Biochemist: The target is BolA-like protein 3 from Amniota, possibly a single domain of it: MFASQTEGELKVTQVLKEKFPRATAIKVTDISGGCGAMYEIKIESEEFKEKRTVQQHQMVNQALKEEIKGMHGLRIFTSVPKH

The starting binder is a nanobody, numbered sequentially along its chain: QVQLQESGGGLVQAGGSLRLSCAASGSIRGINNVGWYRQAPGKQRELVAHSDVFGKTTYADSVKGRFTISRDNAKNTVYLQMNSLKPEDTAVYYCNAFVLLPTGWYMRYWGQGTQVTVSS

Here is the predicted structure of the unmutated complex.
Amino acid sequence: MFASQTEGELKVTQVLKEKFPRATAIKVTDISGGCGAMYEIKIESEEFKEKRTVQQHQMVNQALKEEIKGMHGLRIFTSVPKH
Amino acid sequence: QVQLQESGGGLVQAGGSLRLSCAASGSIRGINNVGWYRQAPGKQRELVAHSDVFGKTTYADSVKGRFTISRDNAKNTVYLQMNSLKPEDTAVYYCNAFVLLPTGWYMRYWGQGTQVTVSS
């Protein structure tokens, strides 16, 4: 039995993996009941090192600039890995 | 409450110019991606001009060289300068912005639209 993920969650996750190849954790959640309108993104990557939170979020927004066109809302949590 | 309000539309003769404004009101931390869209009667809404978070602009082929998107961050206002207008540019023009709220959410807002009519 496969874990349940929407097509939108899988697509956004794949784009983030491509754009952040050193990401150590990516979790994309459709919080709009599967409609693809509202997403929460948690991403941990070395690429965020020594950047302010706003800059980290701007990097994620830019990576998803095409996918964002279909979104009504987006919440982003970024972190830098300790390992 | 965040609202986007367009202004600057109207009636203009072919070859003329108009400058549209889109003012964001309410408590916001900033404006991210912004765009201008238009919808003519009986047609689907189409993207006219877009400016990304780094200020890079893109335009529909039908308006390249004639239209310019810009912004004034101090006024939280987005502009569309429309030159060399053609009757085919007649439409309701809408601004759209992905806005960073104090809550930490990026939320998409649409304006109510402003009519642009270009007579021959």

How does it sit?

Structural biologist: Every structure and binding change here is a computational prediction, not an observation. The binder's CDR3 runs along a target strand, with Y106 pairing backbone to backbone with target L74, and R108 with target H72 in the adjoining loop. Binder W105, M107 and F98 pack around this stretch, while V53 and F54 in CDR2 rest on the target's helical Q58 and Q62. This design is our first reference.

Biochemist: What do the CDR3 substitutions T103Y, W105D and Y106V do?

Structural biologist: Predicted affinity is lower. W105 covers target I31, M38, G73, L74 and R75, whereas aspartate reaches only R75, forming a salt bridge. Valine keeps the backbone pairing but loses tyrosine's packing on target H57, N61 and I76, and Y103 drops the hydrogen bond to R75. New contacts from CDR1 and CDR2 apparently cannot replace the lost aromatic surface.

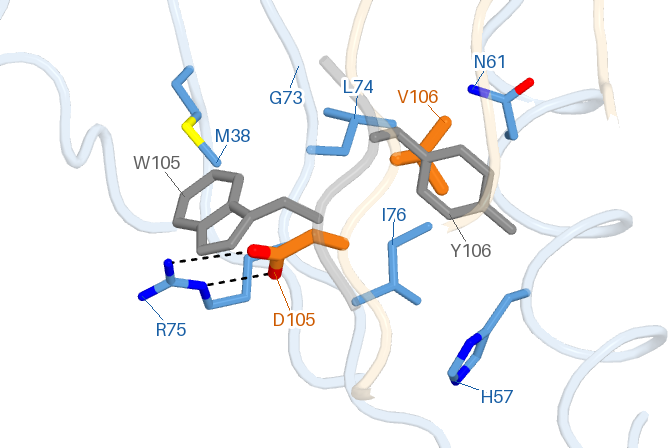
Binder W105D and Y106V are shown near target M38, N61, L74 and R75, with old side chains gray, new ones orange and target residues blue. Each close-up shows one of several predicted models, with close polar atoms joined by dashes; the discussion ignores those that don't recur across predictions.

Biochemist: And G104V with Y106F?

Structural biologist: The pair is computed to be strongly unfavorable, with no reliable pose. In the reference, G104 just brushes target L74 and R75. Valine might crowd that spot or restrict the loop's backbone, while phenylalanine removes Y106's hydroxyl. Either could matter.

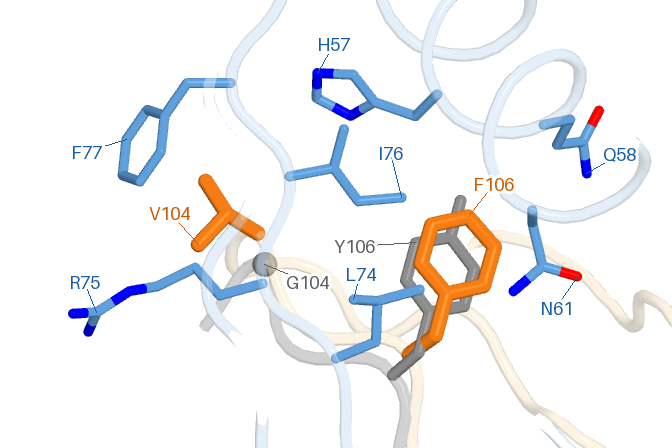
Binder Y106F and G104V appear beside target H57, N61, L74, R75 and I76.

Biochemist: Suppose Y106F comes with N33I in CDR1 and D52R in CDR2.

Structural biologist: That variant is far inferior by the score and cannot be placed confidently. N33 lies at the fringe of target I68, and D52 near target Q62 and K65. Arginine could be repelled by that lysine, but its effect is not isolated.

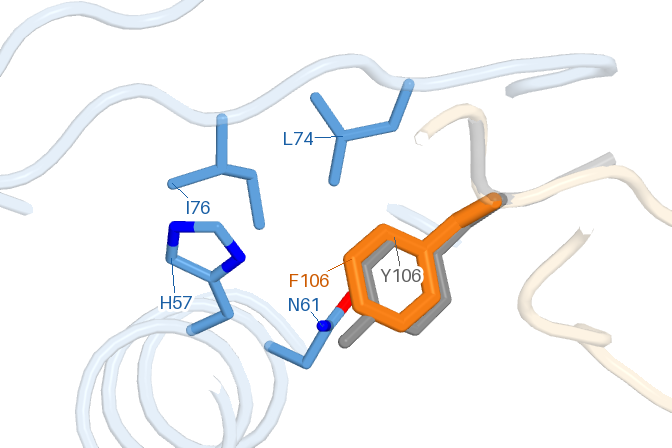
Binder Y106F is drawn with target H57, N61, L74 and I76.

Biochemist: What about exchanging aromatics, F54W and W105F?

Structural biologist: This is predicted to weaken binding. Position 54 shifts from target Q62 to Q58. F105 still touches target I31, M38 and R75, but no longer G73 or L74, suggesting that tryptophan's larger ring system spans this patch better.

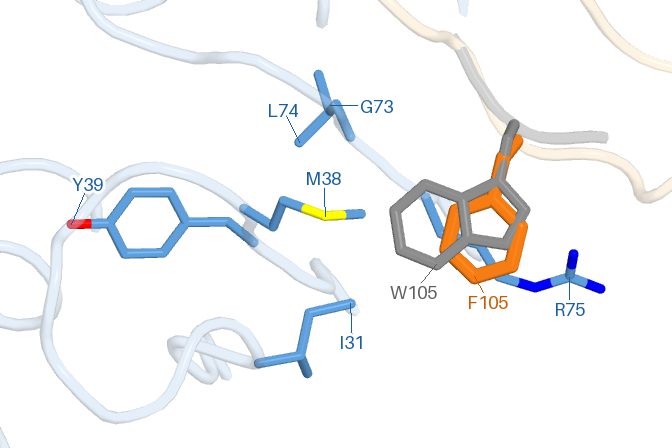
Binder W105F is seen against target I31, M38, G73, L74 and R75.

Biochemist: How does G104H with R108G fare?

Structural biologist: Predicted affinity is much lower, and the placement is uncertain. Glycine removes the arginine side chain that hydrogen-bonds to the backbone of target I68 and M71, and may loosen the pairing with H72. Histidine meanwhile adds bulk at 104, close to the target strand.

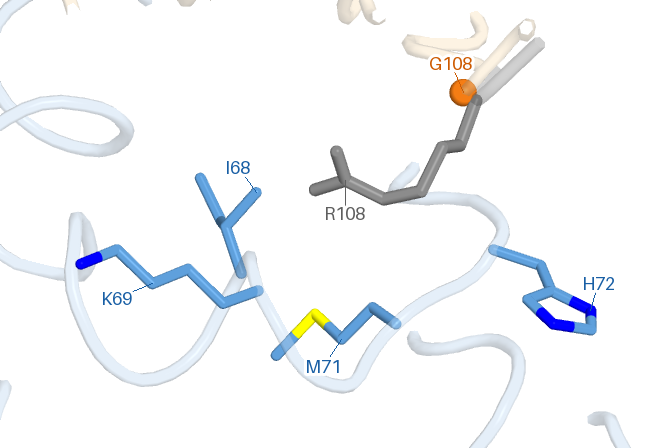
Binder R108G is shown alongside target I68, K69, M71 and H72.

Biochemist: Take V53L, Y106W and M107E.

Structural biologist: Together they are computed to be highly unfavorable, leaving no trustworthy pose. M107 normally lies on target M38, H72 and G73, where a charged glutamate might be costly to bury. The other substitutions enlarge side chains already packed against the target's helix.

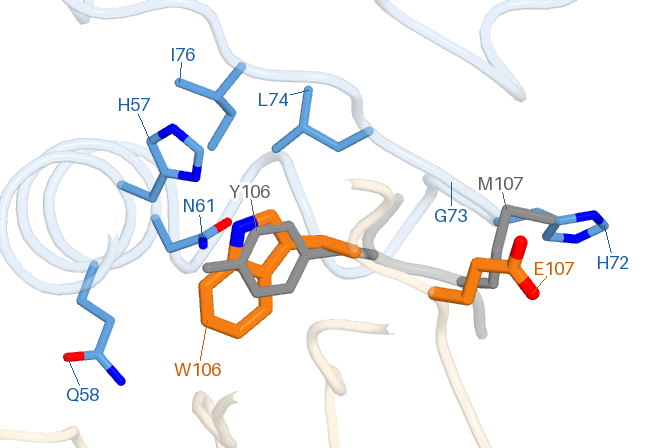
Binder Y106W and M107E appear with target H57, N61, H72, G73, L74 and I76.

Biochemist: What happens with R29S and N33S in CDR1?

Structural biologist: The variant is far superior by the score and becomes the reference. R29 has no persistent target contact, N33 only grazes target I68, and neither serine holds a contact. The gains are elsewhere: binder N32 hydrogen-bonds to target N61, H50 packs on target K69, and V53 reaches target Q62. Smaller side chains may let the loops settle closer, though the contacts do not show how.

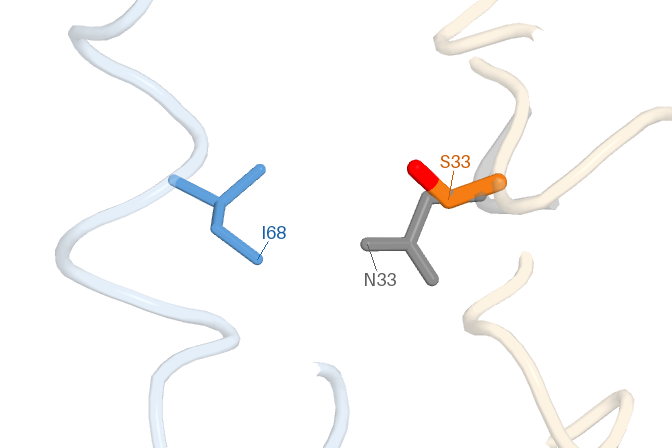
Binder N33S is drawn near target I68.

Biochemist: With those serines in place, what do V99L and T103D do?

Structural biologist: Predicted affinity is essentially unchanged, so the reference stays. Neither residue at 99 engages the target. D103 makes a backbone hydrogen bond to target R75, which T103 now scarcely touches, but that brings no evident net gain.

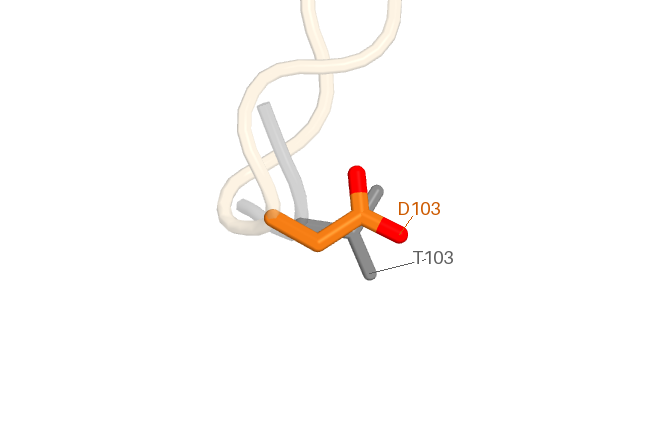
Binder T103D is shown with no target residue close enough to draw.

Biochemist: And V53F, T103V and M107S?

Structural biologist: They are predicted to weaken binding sharply, and no dependable pose emerges. V53 fits against target Q58 and Q62, where a phenyl ring may be too large. Serine probably cannot match methionine's reach over target M38 and H72. Position 103 has little contact to lose.

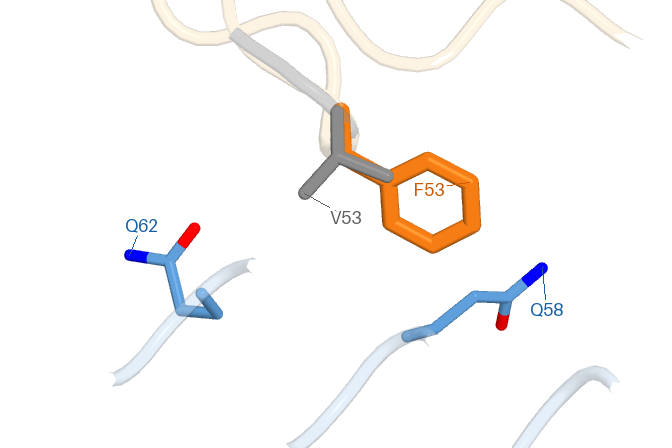
Binder V53F is seen beside target Q58 and Q62.

Biochemist: What of V34A in CDR1, with T103N and R108S?

Structural biologist: This combination is computed to be favorable and is carried forward as the reference. Position 34 makes no lasting target contact either way, and N103 forms a backbone hydrogen bond to target R75. S108 gives up arginine's bonds to target I68 and M71 and its packing on K69, yet keeps the backbone pairing and packing with H72. Arginine is therefore dispensable here. Removing positive charge near K69 might help, but no single substitution can take the credit.

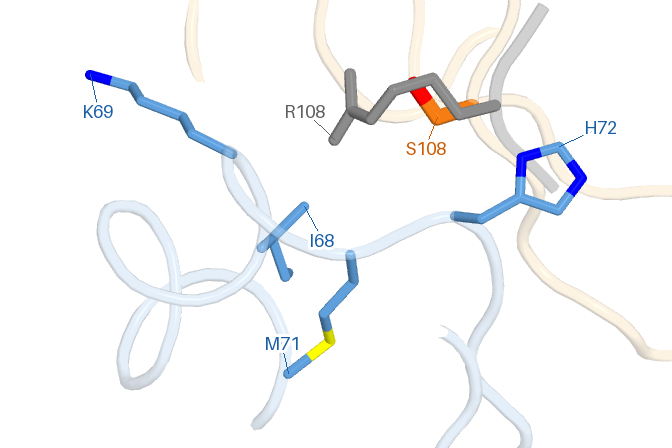
Binder R108S is shown with target I68, K69, M71 and H72.

Biochemist: From there, how do V53P, Y106L and S108T compare?

Structural biologist: Predicted affinity is far lower, without a convincing pose. V53 now contacts target Q58, N61 and Q62, and proline could distort its loop. Leucine lacks the flat ring that Y106 lays on target N61, L74 and I76, while threonine adds a branch beside the H72 pairing.

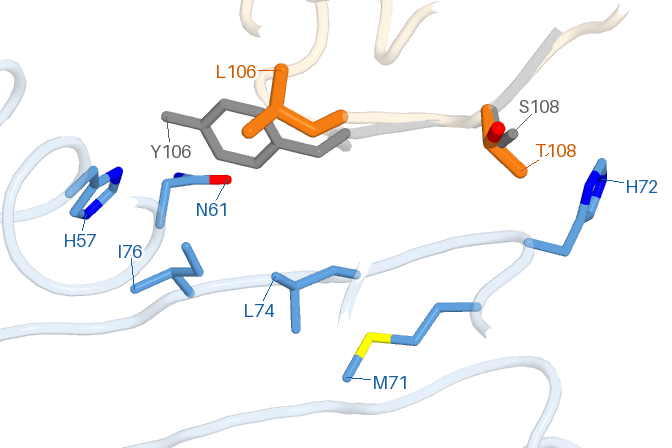
Binder Y106L and S108T, laid onto the reference pose, appear with target N61, H72, L74 and I76.

Biochemist: What about D52R, F54H and Y106W?

Structural biologist: The variant is greatly inferior by the score, and it docks differently. D52's hydrogen bond to target Q62 gives way to an R52 salt bridge with target E18. H54 merely skims target Q14, and W106 packs on target T13 and pairs with the backbone of I26. These contacts belong to another site, so they probably signal a lost original fit.

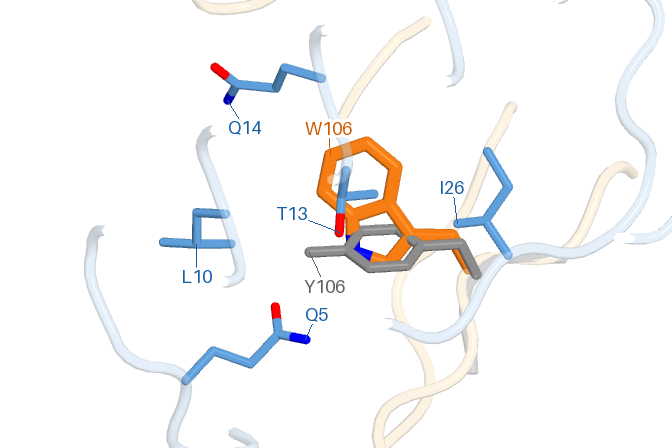
Binder Y106W is shown with the reference laid onto the variant's pose, near target T13, Q14 and I26.

Biochemist: And the neighboring pair M107R and S108N?

Structural biologist: That is predicted to weaken binding. R107 keeps the packing on target M38 and H72 and adds a hydrogen bond to H72, while N108 bonds to the backbone of target I68 and M71. However, binder N32 and V53 lose their contacts with target N61, and H50 leaves target K69. Local gains seem to come at the expense of the fit against the helical surface.

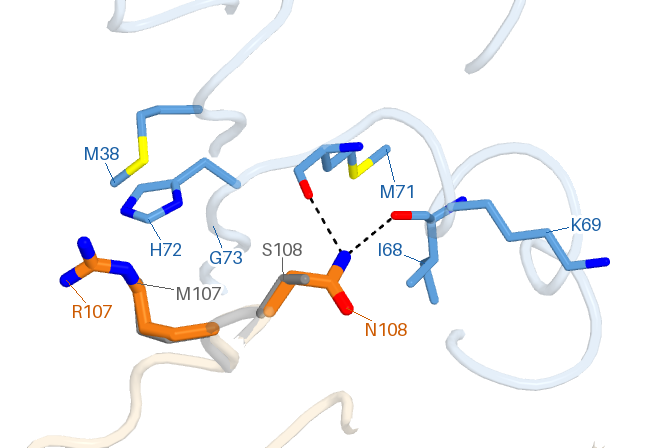
Binder S108N and M107R are drawn with target M38, I68, M71 and H72.

Biochemist: How do V53A, F54L and Y106F turn out?

Structural biologist: They are computed to be very unfavorable. A53 retains only target Q58, and L54 only target Q62. F106 keeps the backbone pairing and packing on target L74 and I76, but touches H57 instead of N61. Thinner coverage of the helix is a plausible cause.

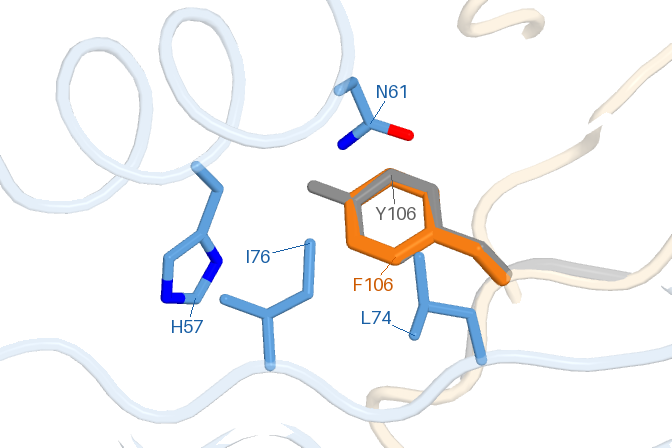
Binder Y106F is seen among target H57, N61, L74 and I76.

Biochemist: What do D52S and Y106H give?

Structural biologist: Predicted affinity is much lower, and the pose is unresolved. Serine may be too short for D52's hydrogen bond to target Q62. Histidine, smaller and more polar than tyrosine, may suit target L74 and I76 poorly.

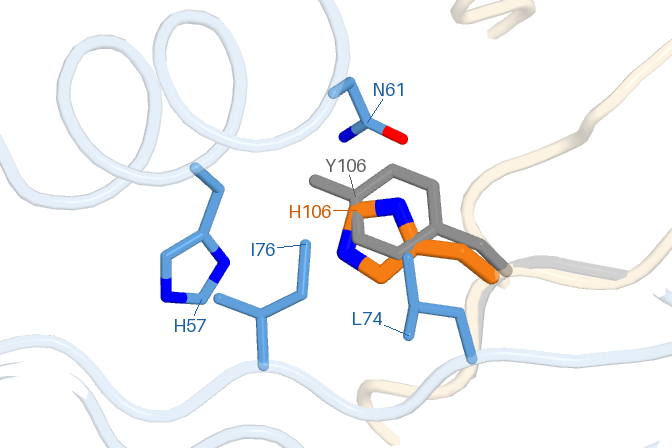
Binder Y106H appears next to target H57, N61, L74 and I76.

Biochemist: And Y106F with S108D?

Structural biologist: This is far inferior by the score, with no credible placement. Aspartate could be hard to accommodate near the backbone carbonyls around target H72. The missing tyrosine hydroxyl is also suspect, since every Y106F variant fares badly, although that substitution never appears alone.

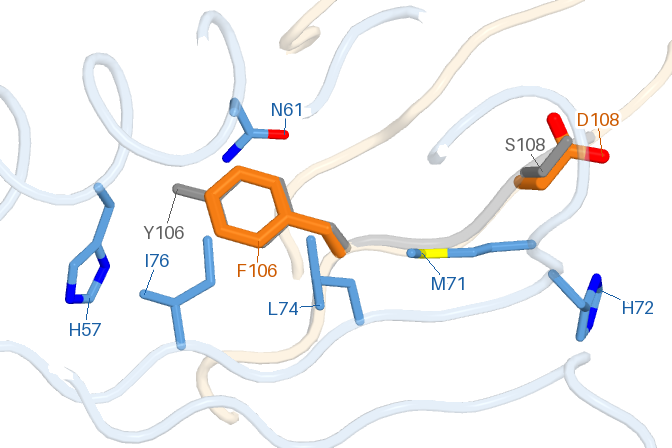
Binder Y106F and S108D are shown with target N61, M71, H72, L74 and I76.

Biochemist: Which design is best overall?

Structural biologist: The one carrying R29S, N33S, V34A, T103N and R108S. It has a confidently modelled interface and much higher predicted affinity than the start: QVQLQESGGGLVQAGGSLRLSCAASGSISGINSAGWYRQAPGKQRELVAHSDVFGKTTYADSVKGRFTISRDNAKNTVYLQMNSLKPEDTAVYYCNAFVLLPNGWYMSYWGQGTQVTVSS

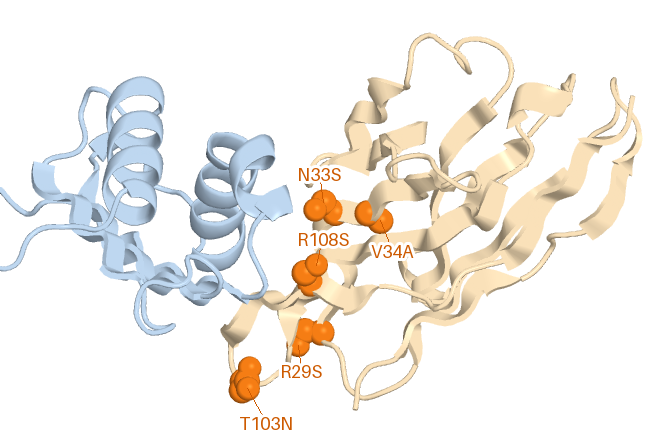
The final complex is shown with the target pale blue, the binder pale orange and side chains that differ from the start as orange spheres.

Biochemist: So what does this target want from a binder?

Structural biologist: The predictions favor a CDR3 whose backbone pairs with target L74 and H72 and hydrogen-bonds to R75. They favor tryptophan at binder 105 across the I31, M38 and R75 patch, tyrosine at 106 between helix and strand, methionine at 107 over M38 and H72, and a small serine at 108. F98 stays packed on target I68 and L74.

Against the helical surface, they favor compact V53 and aromatic F54 for packing, N32 and D52 for hydrogen bonds to target N61 and Q62, and H50 on target K69. Small residues at binder 29, 33 and 34 accompany the gains without steadily touching the target.

The predictions argue against replacing Y106 or D52, adding bulk at G104, shrinking W105, placing charge at 107, or gaining polar bonds at the cost of packing. Because the substitutions come in groups, these preferences are inferences from combinations.